# Mutating a nanobody against an Algoriphagus Schlafen AlbA-2 protein

The target is a Schlafen AlbA-2 domain-containing protein from Algoriphagus, possibly just one domain of it.

Target sequence: MYSEKIIQEFVNKLIKEKEGKCLDFKQKITSKSKIAKTISALANTEGGYLVIGISDQKKIIGIDPDEEAFMIESANEEYCTPKASIYMEEVKFLDKVESENPVLIEKTILLVKIEKSILEKIYCKQPNGELKAFHRVNDKTLAY

Starting nanobody, numbered sequentially along the chain: EVQLVESGGGLVQAGGSLRLSCVASGITFRDKENAWYRQPPGNERDWVATIDDEEIYYADSVKGRFTVSRDNAKNTLYLQMNSLEPEDTATYYCWDDYRSIWGQGTLVTVSS

Computed backbone of the complex, before any changes:
Amino acid sequence: MYSEKIIQEFVNKLIKEKEGKCLDFKQKITSKSKIAKTISALANTEGGYLVIGISDQKKIIGIDPDEEAFMIESANEEYCTPKASIYMEEVKFLDKVESENPVLIEKTILLVKIEKSILEKIYCKQPNGELKAFHRVNDKTLAY
Amino acid sequence: EVQLVESGGGLVQAGGSLRLSCVASGITFRDKENAWYRQPPGNERDWVATIDDEEIYYADSVKGRFTVSRDNAKNTLYLQMNSLEPEDTATYYCWDDYRSIWGQGTLVTVSS
């Protein structure tokens, strides 16, 4: 309860920030290969956060945290070499649904911390078998 | 249970065409990334084409001859192969990125 409030406040602070070298928002993960590039880029630049369950309009929309965590873990294991150092935490919010009978609905997001890789670049496997490293340029994930 | 089932392979003469299909069950192709791969006899599996809702990519060796498409309502991935060459002889596999699964493959033999 007490630590959950602190993490909620931290996420709310992140939502007010623009995406950049150290921060990326996603609604949900639908491609392991694509999110692996984001993982590589954050790790190769300065580390940072990936927040899953946030709309393009910066609204908390919620996700299945077990499914999204599995997608992140699988992307790291299957596509990144070496594997990035990743920590994940589920964060729950109450959202008010406006209607004739307003109700509170619990929505969960996944906060992913990706540590900066100091010793070597994190590479991603490409379909043709090649390895490419990525980095952040502002809010974009680009190959070196 | 998640399954990918390819069909449409067979024997064709060089210059001919084939259309491969991959039907998914237990998963939905909509919003996902899917691909075709092929394994020539005695060789490793090579990437052919990738498709999602936004983009399509092809290996250089098949550009202009092969077309990948997807019918999300039928949950089916297609590979239209035109101007086939003997070097296109391979077992063709359907791939789903989301579940990291392969189909059983369908054999394409191109005779000269």

All structures and binding outcomes here are computed predictions, and none comes from an assay.

## Trial 1

CDR1 receives glutamine in place of Asp31, asparagine in place of Lys32 and lysine in place of Glu33. The first two originals graze target Thr30, while Glu33 hydrogen-bonds to target Ser31 and Ser33.

The variant is a far poorer predicted binder. No reliable pose emerges. Losing the serine bonds may contribute, but the mutations cannot be judged separately.

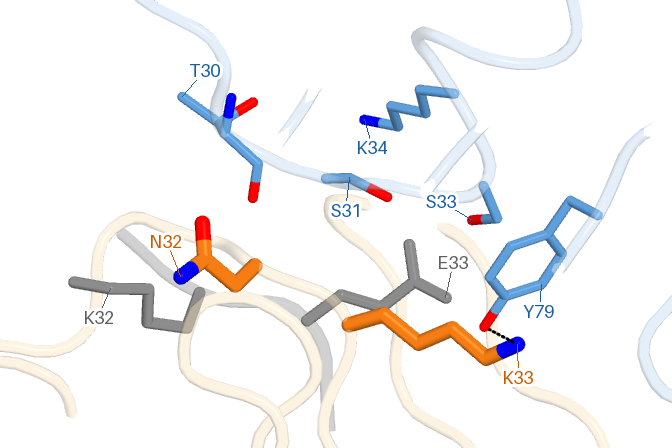
Lys33 and Asn32 near target Thr30, Ser31 and Ser33, with old side chains gray, new ones orange and target residues blue. Only one of the repeated predictions is pictured each time, with dashes for its possible hydrogen bonds; some don't hold up in repeat predictions, and the text doesn't count them.

## Trial 2

Lysine goes in place of Asp31, which grazes target Thr30, and arginine in place of CDR3's Ser100, which hydrogen-bonds to target Lys32.

The pair is predicted to improve binding and enters the parent sequence. Arg100 forms a salt bridge with target Glu78, while Lys31 still only brushes Thr30. The pose shifts: binder Arg30 reaches target Glu67, although Asp97 and Tyr98 give up some contacts. Added positive charge plausibly suits this acidic stretch of the target, but neither mutation can take sole credit.

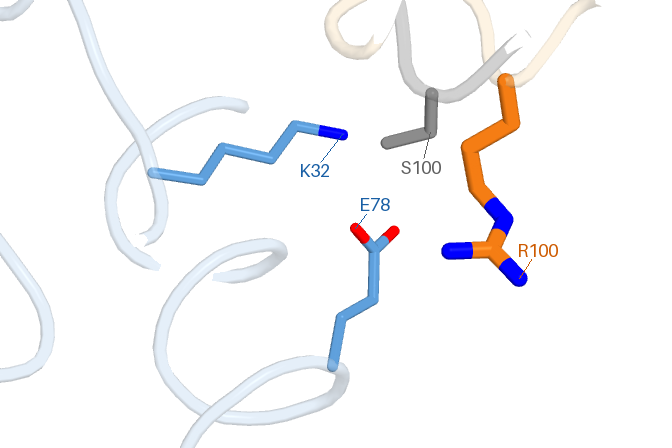
Arginine in place of Ser100, with target Lys32 and Glu78.

## Trial 3

Here alanine stands in place of Glu33 and glutamate in place of Asp97. Glu33 bonds to target Ser31 and Ser33 and, backbone to backbone, to Thr30. Asp97, in CDR3, bonds to target Lys32 and Tyr79 but sits near the like-charged Glu78.

This ranks far lower. Without a dependable pose, the contacts offer no explanation.

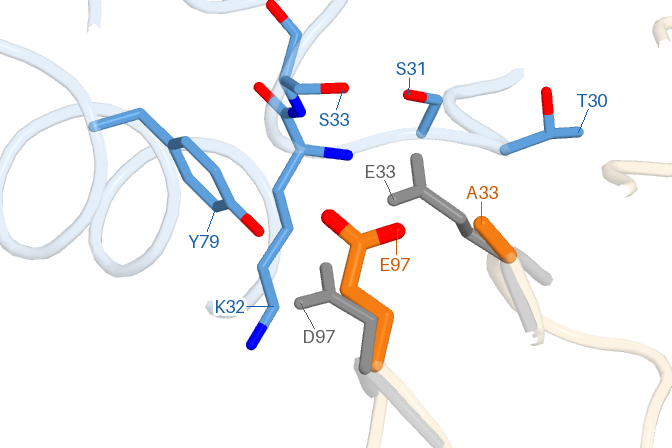
Ala33 and Glu97 laid onto the parent pose, near target Ser31, Ser33 and Tyr79.

## Trial 4

Alanine in place of Glu33 and glutamate in place of Asp97 return, joined by serine in place of Arg100, the salt-bridge partner of target Glu78.

The combination is a better predicted binder and becomes the parent sequence. Ala33 keeps the backbone bond to target Thr30, and the longer Glu97 hydrogen-bonds to the backbone of target Lys32 and Ser33. Ser100 makes little contact, while binder Asp52 and Glu54 settle against Thr30.

Only position 100 differs from trial 3, so arginine there seems incompatible with this pair. Perhaps its salt bridge favors a placement that Glu97 cannot share.

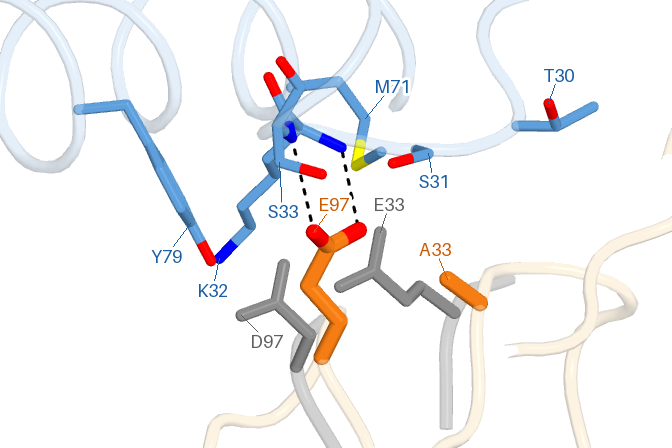
Glu97 and Ala33 with target Thr30, Ser31, Lys32 and Ser33.

## Trial 5

Lysine is tried in place of Tyr98, whose ring rests against Glu67, Phe70 and Met71 on a target helix.

Predicted binding weakens sharply. The variant has no trustworthy pose, probably because a flexible, charged chain is a poor substitute for a ring on this partly hydrophobic patch.

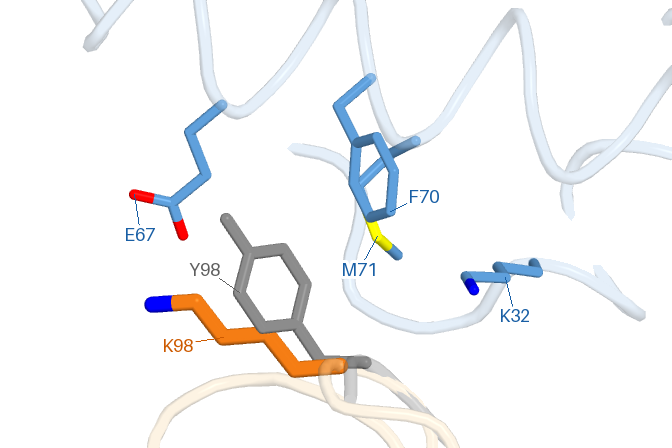
Lys98 laid onto the parent pose, beside target Glu67, Phe70 and Met71.

## Trial 6

CDR2 takes glutamate in place of Asp52 and serine in place of Asp53. Asp52 hydrogen-bonds to target Thr30 and pairs with Lys34, and Asp53 pairs with target Lys28.

Together they are expected to hurt badly. No convincing pose forms. Glutamate's extra length could disturb the fit, and serine cannot make a salt bridge.

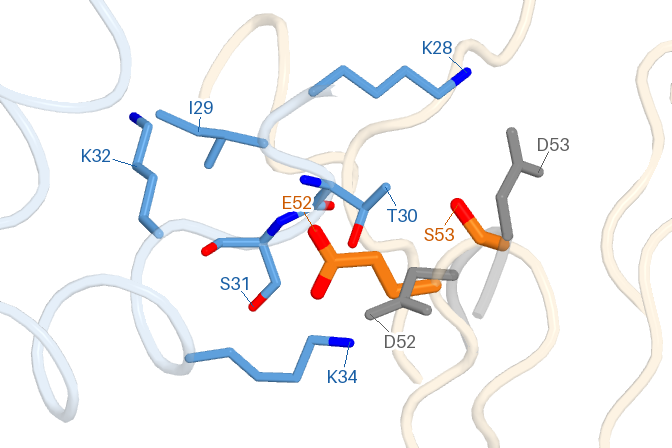
Glu52 and Ser53 laid onto the parent pose, near target Lys28, Thr30 and Lys34.

## Trial 7

This trial puts tyrosine in place of both Asp52 and Glu97, and threonine in place of Tyr98. The originals hold target Thr30 and Lys34, the Ser31–Ser33 stretch, and the Phe70 patch, respectively.

The variant ranks much lower. It docks differently, with Tyr52 on target Thr81, Tyr97 on Tyr123 and Leu131, and Thr98 just reaching Glu120. Removing several anchors at once likely costs it the original site.

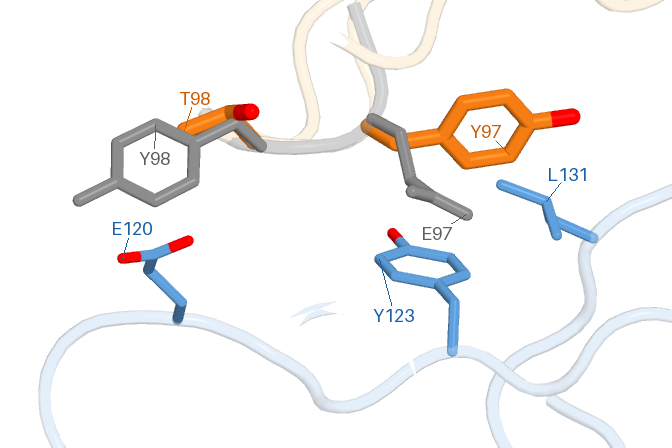
Tyr97 and Thr98 near target Glu120, Tyr123 and Leu131, with the old binder laid onto the new pose.

## Trial 8

Serine in place of Asp53 is now tested alone, removing the partner of target Lys28.

It is predicted to impair binding severely. No reliable pose remains, which suggests that this salt bridge matters. The mutation could account for trial 6 by itself, leaving Glu52 unjudged.

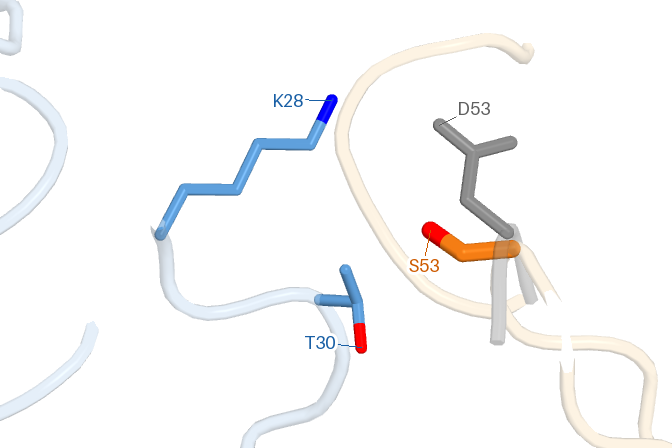
Ser53 laid onto the parent pose, near target Lys28 and Thr30.

## Trial 9

Threonine goes in place of Glu54, which contacts target Thr30 and Lys34, and tryptophan in place of Tyr98 on the Phe70 patch.

The result is a much poorer predicted binder. Trp98 still covers target Glu67, Phe70 and Met71, but Thr54 hardly reaches Lys34, and binder Asp53 loses its bridge to Lys28. The lost charge pairs are the likelier cause, though tryptophan's bulk may share the blame.

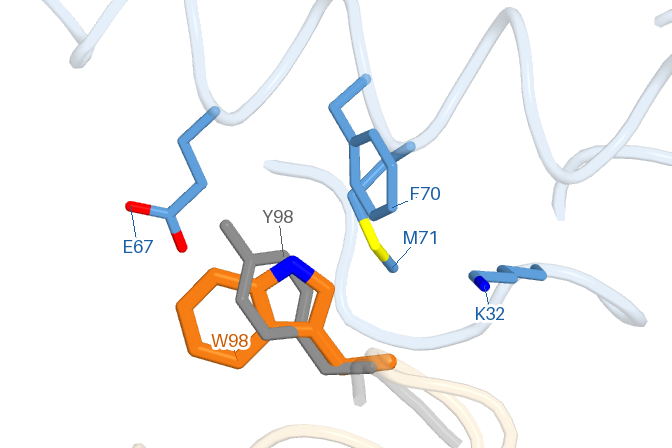
Tryptophan in place of Tyr98, with target Lys32, Glu67, Phe70 and Met71.

## Trial 10

The mutations are arginine in place of Asp52, a partner of target Thr30 and Lys34, and phenylalanine in place of Trp95, which brushes target Tyr79.

They are expected to hurt greatly. No pose is dependable. Repulsion between Arg52 and Lys34 is plausible, but Trp95 might also support CDR3.

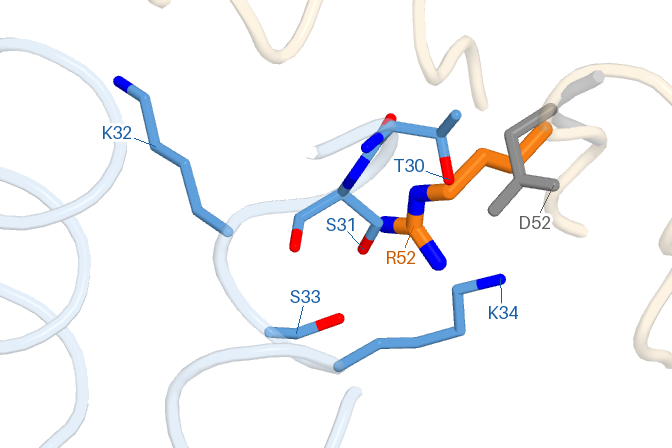
Arg52 laid onto the parent pose, near target Thr30 and Lys34.

## Trial 11

This variant has lysine in place of Arg30, glutamate in place of Asp53 and histidine in place of Tyr57. Arg30 pairs with target Glu67 and Asp53 with Lys28, while Tyr57 skims target Ser31, Ser33, Lys34 and Pro127.

It ranks far lower. No credible pose appears even though both charges are preserved, so side-chain length and shape may matter too. The culprit is unresolved.

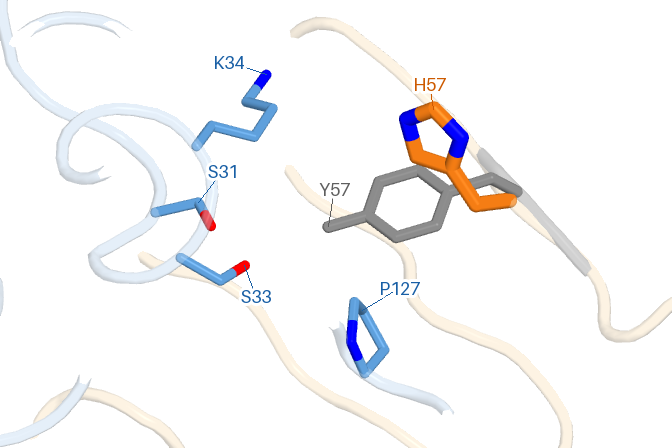
His57 laid onto the parent pose, near target Ser31, Ser33, Lys34 and Pro127.

## Trial 12

Tyrosine goes in place of binder Lys32, and glutamate in place of the lightly engaged Tyr57. That lysine bonds to target Ile29's backbone, lies against Thr30 and Met71, and pairs with Glu67 and Glu68.

Predicted binding is about unchanged, and the parent sequence stays. Tyr32 keeps the Thr30 and Met71 packing and hydrogen-bonds to Glu67, while binder Lys31 picks up Glu68. Glu57 makes no lasting contact, and Tyr98 comes off Glu67. Gains and losses may cancel.

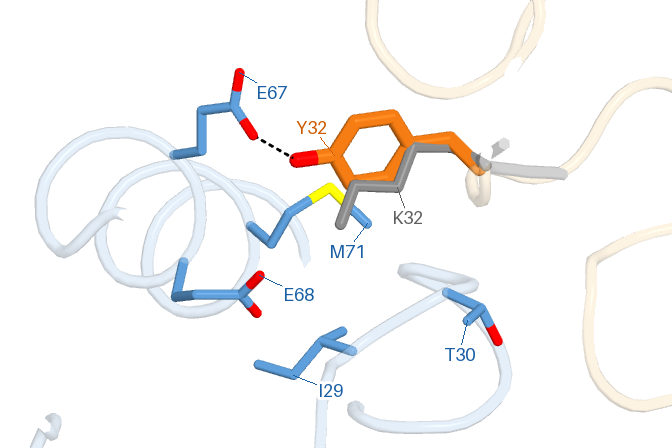
Tyrosine in place of binder Lys32, with target Thr30, Glu67, Glu68 and Met71.

## Trial 13

Histidine alone is tried in place of binder Lys32, the partner of target Glu67 and Glu68.

It is predicted to strengthen binding and joins the parent sequence. His32 nestles against target Thr30, Glu67 and Met71 and hydrogen-bonds to Glu67. Binder Lys31 again takes over Glu68, now also resting on Thr30. A compact polar ring may fit well here without displacing Tyr98 from Glu67.

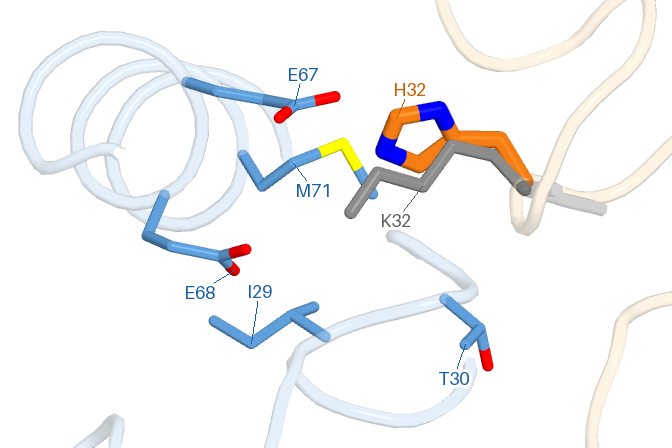
Histidine in place of binder Lys32, with target Thr30, Glu67, Glu68 and Met71.

## Trial 14

Tryptophan stands in place of the peripheral Tyr57, and lysine in place of Glu97, which bonds to target Tyr79 and the backbone of Lys32 and Ser33.

The pair ranks much lower. No pose is reliable. Lysine's side chain cannot accept hydrogen bonds from backbone amides, a likely problem, though Trp57 is not tested alone.

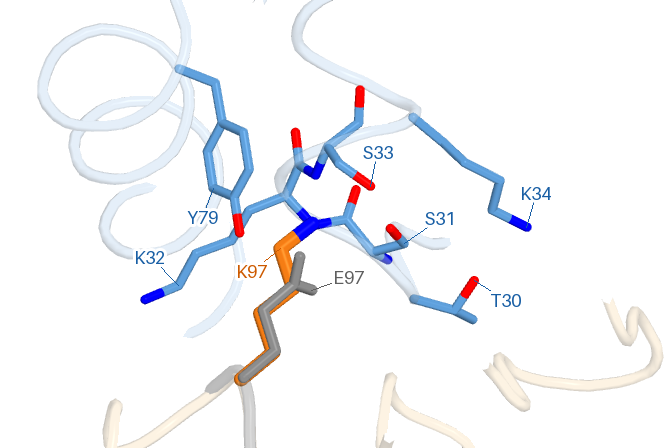
Lys97 laid onto the parent pose, near target Lys32, Ser33 and Tyr79.

## Trial 15

Tyrosine goes in place of Asp53, the partner of target Lys28, and isoleucine in place of Tyr98, which covers target Glu67, Phe70 and Met71.

This is a far poorer predicted binder. It lacks a convincing pose, consistent with earlier losses at both positions.

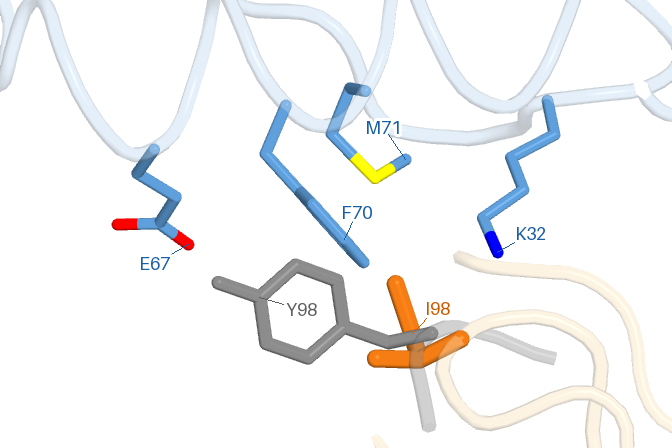
Isoleucine in place of Tyr98, with target Glu67, Phe70 and Met71.

## The best design

The trial 13 design is the best overall, a far better predicted binder than the start, with a confidently modelled interface. Its mutations are Lys31, His32, Ala33 and Glu97.

Final sequence: EVQLVESGGGLVQAGGSLRLSCVASGITFRKHANAWYRQPPGNERDWVATIDDEEIYYADSVKGRFTVSRDNAKNTLYLQMNSLEPEDTATYYCWDEYRSIWGQGTLVTVSS

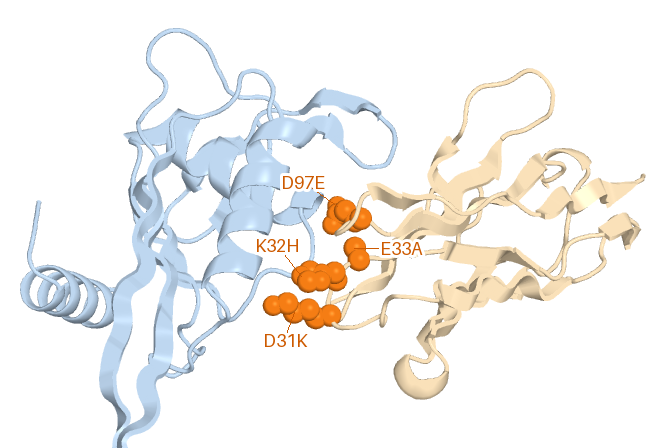
The final complex, with the target pale blue, the binder pale orange and mutated side chains as orange spheres.

## What this target wants

The predictions favor an acidic CDR2, with Asp53 facing target Lys28 and Asp52, Glu54 and Glu55 around target Lys34. In CDR1 they favor basic Arg30 and Lys31 opposite target Glu67 and Glu68, histidine at 32, and alanine at 33 with its backbone bonded to target Thr30.

In CDR3, they favor Glu97 to accept bonds from the target's Lys32–Ser33 backbone and Tyr98 to cover Phe70 and Met71. Framework Trp47, never varied, rests on target Pro127 and Asn128.

They disfavor serine at 53, lysine at 98, and Arg100 alongside Ala33 and Glu97. Reversing the charge at 52 or 97, or removing it at 54, also looks risky, although those mutations appear only in combinations.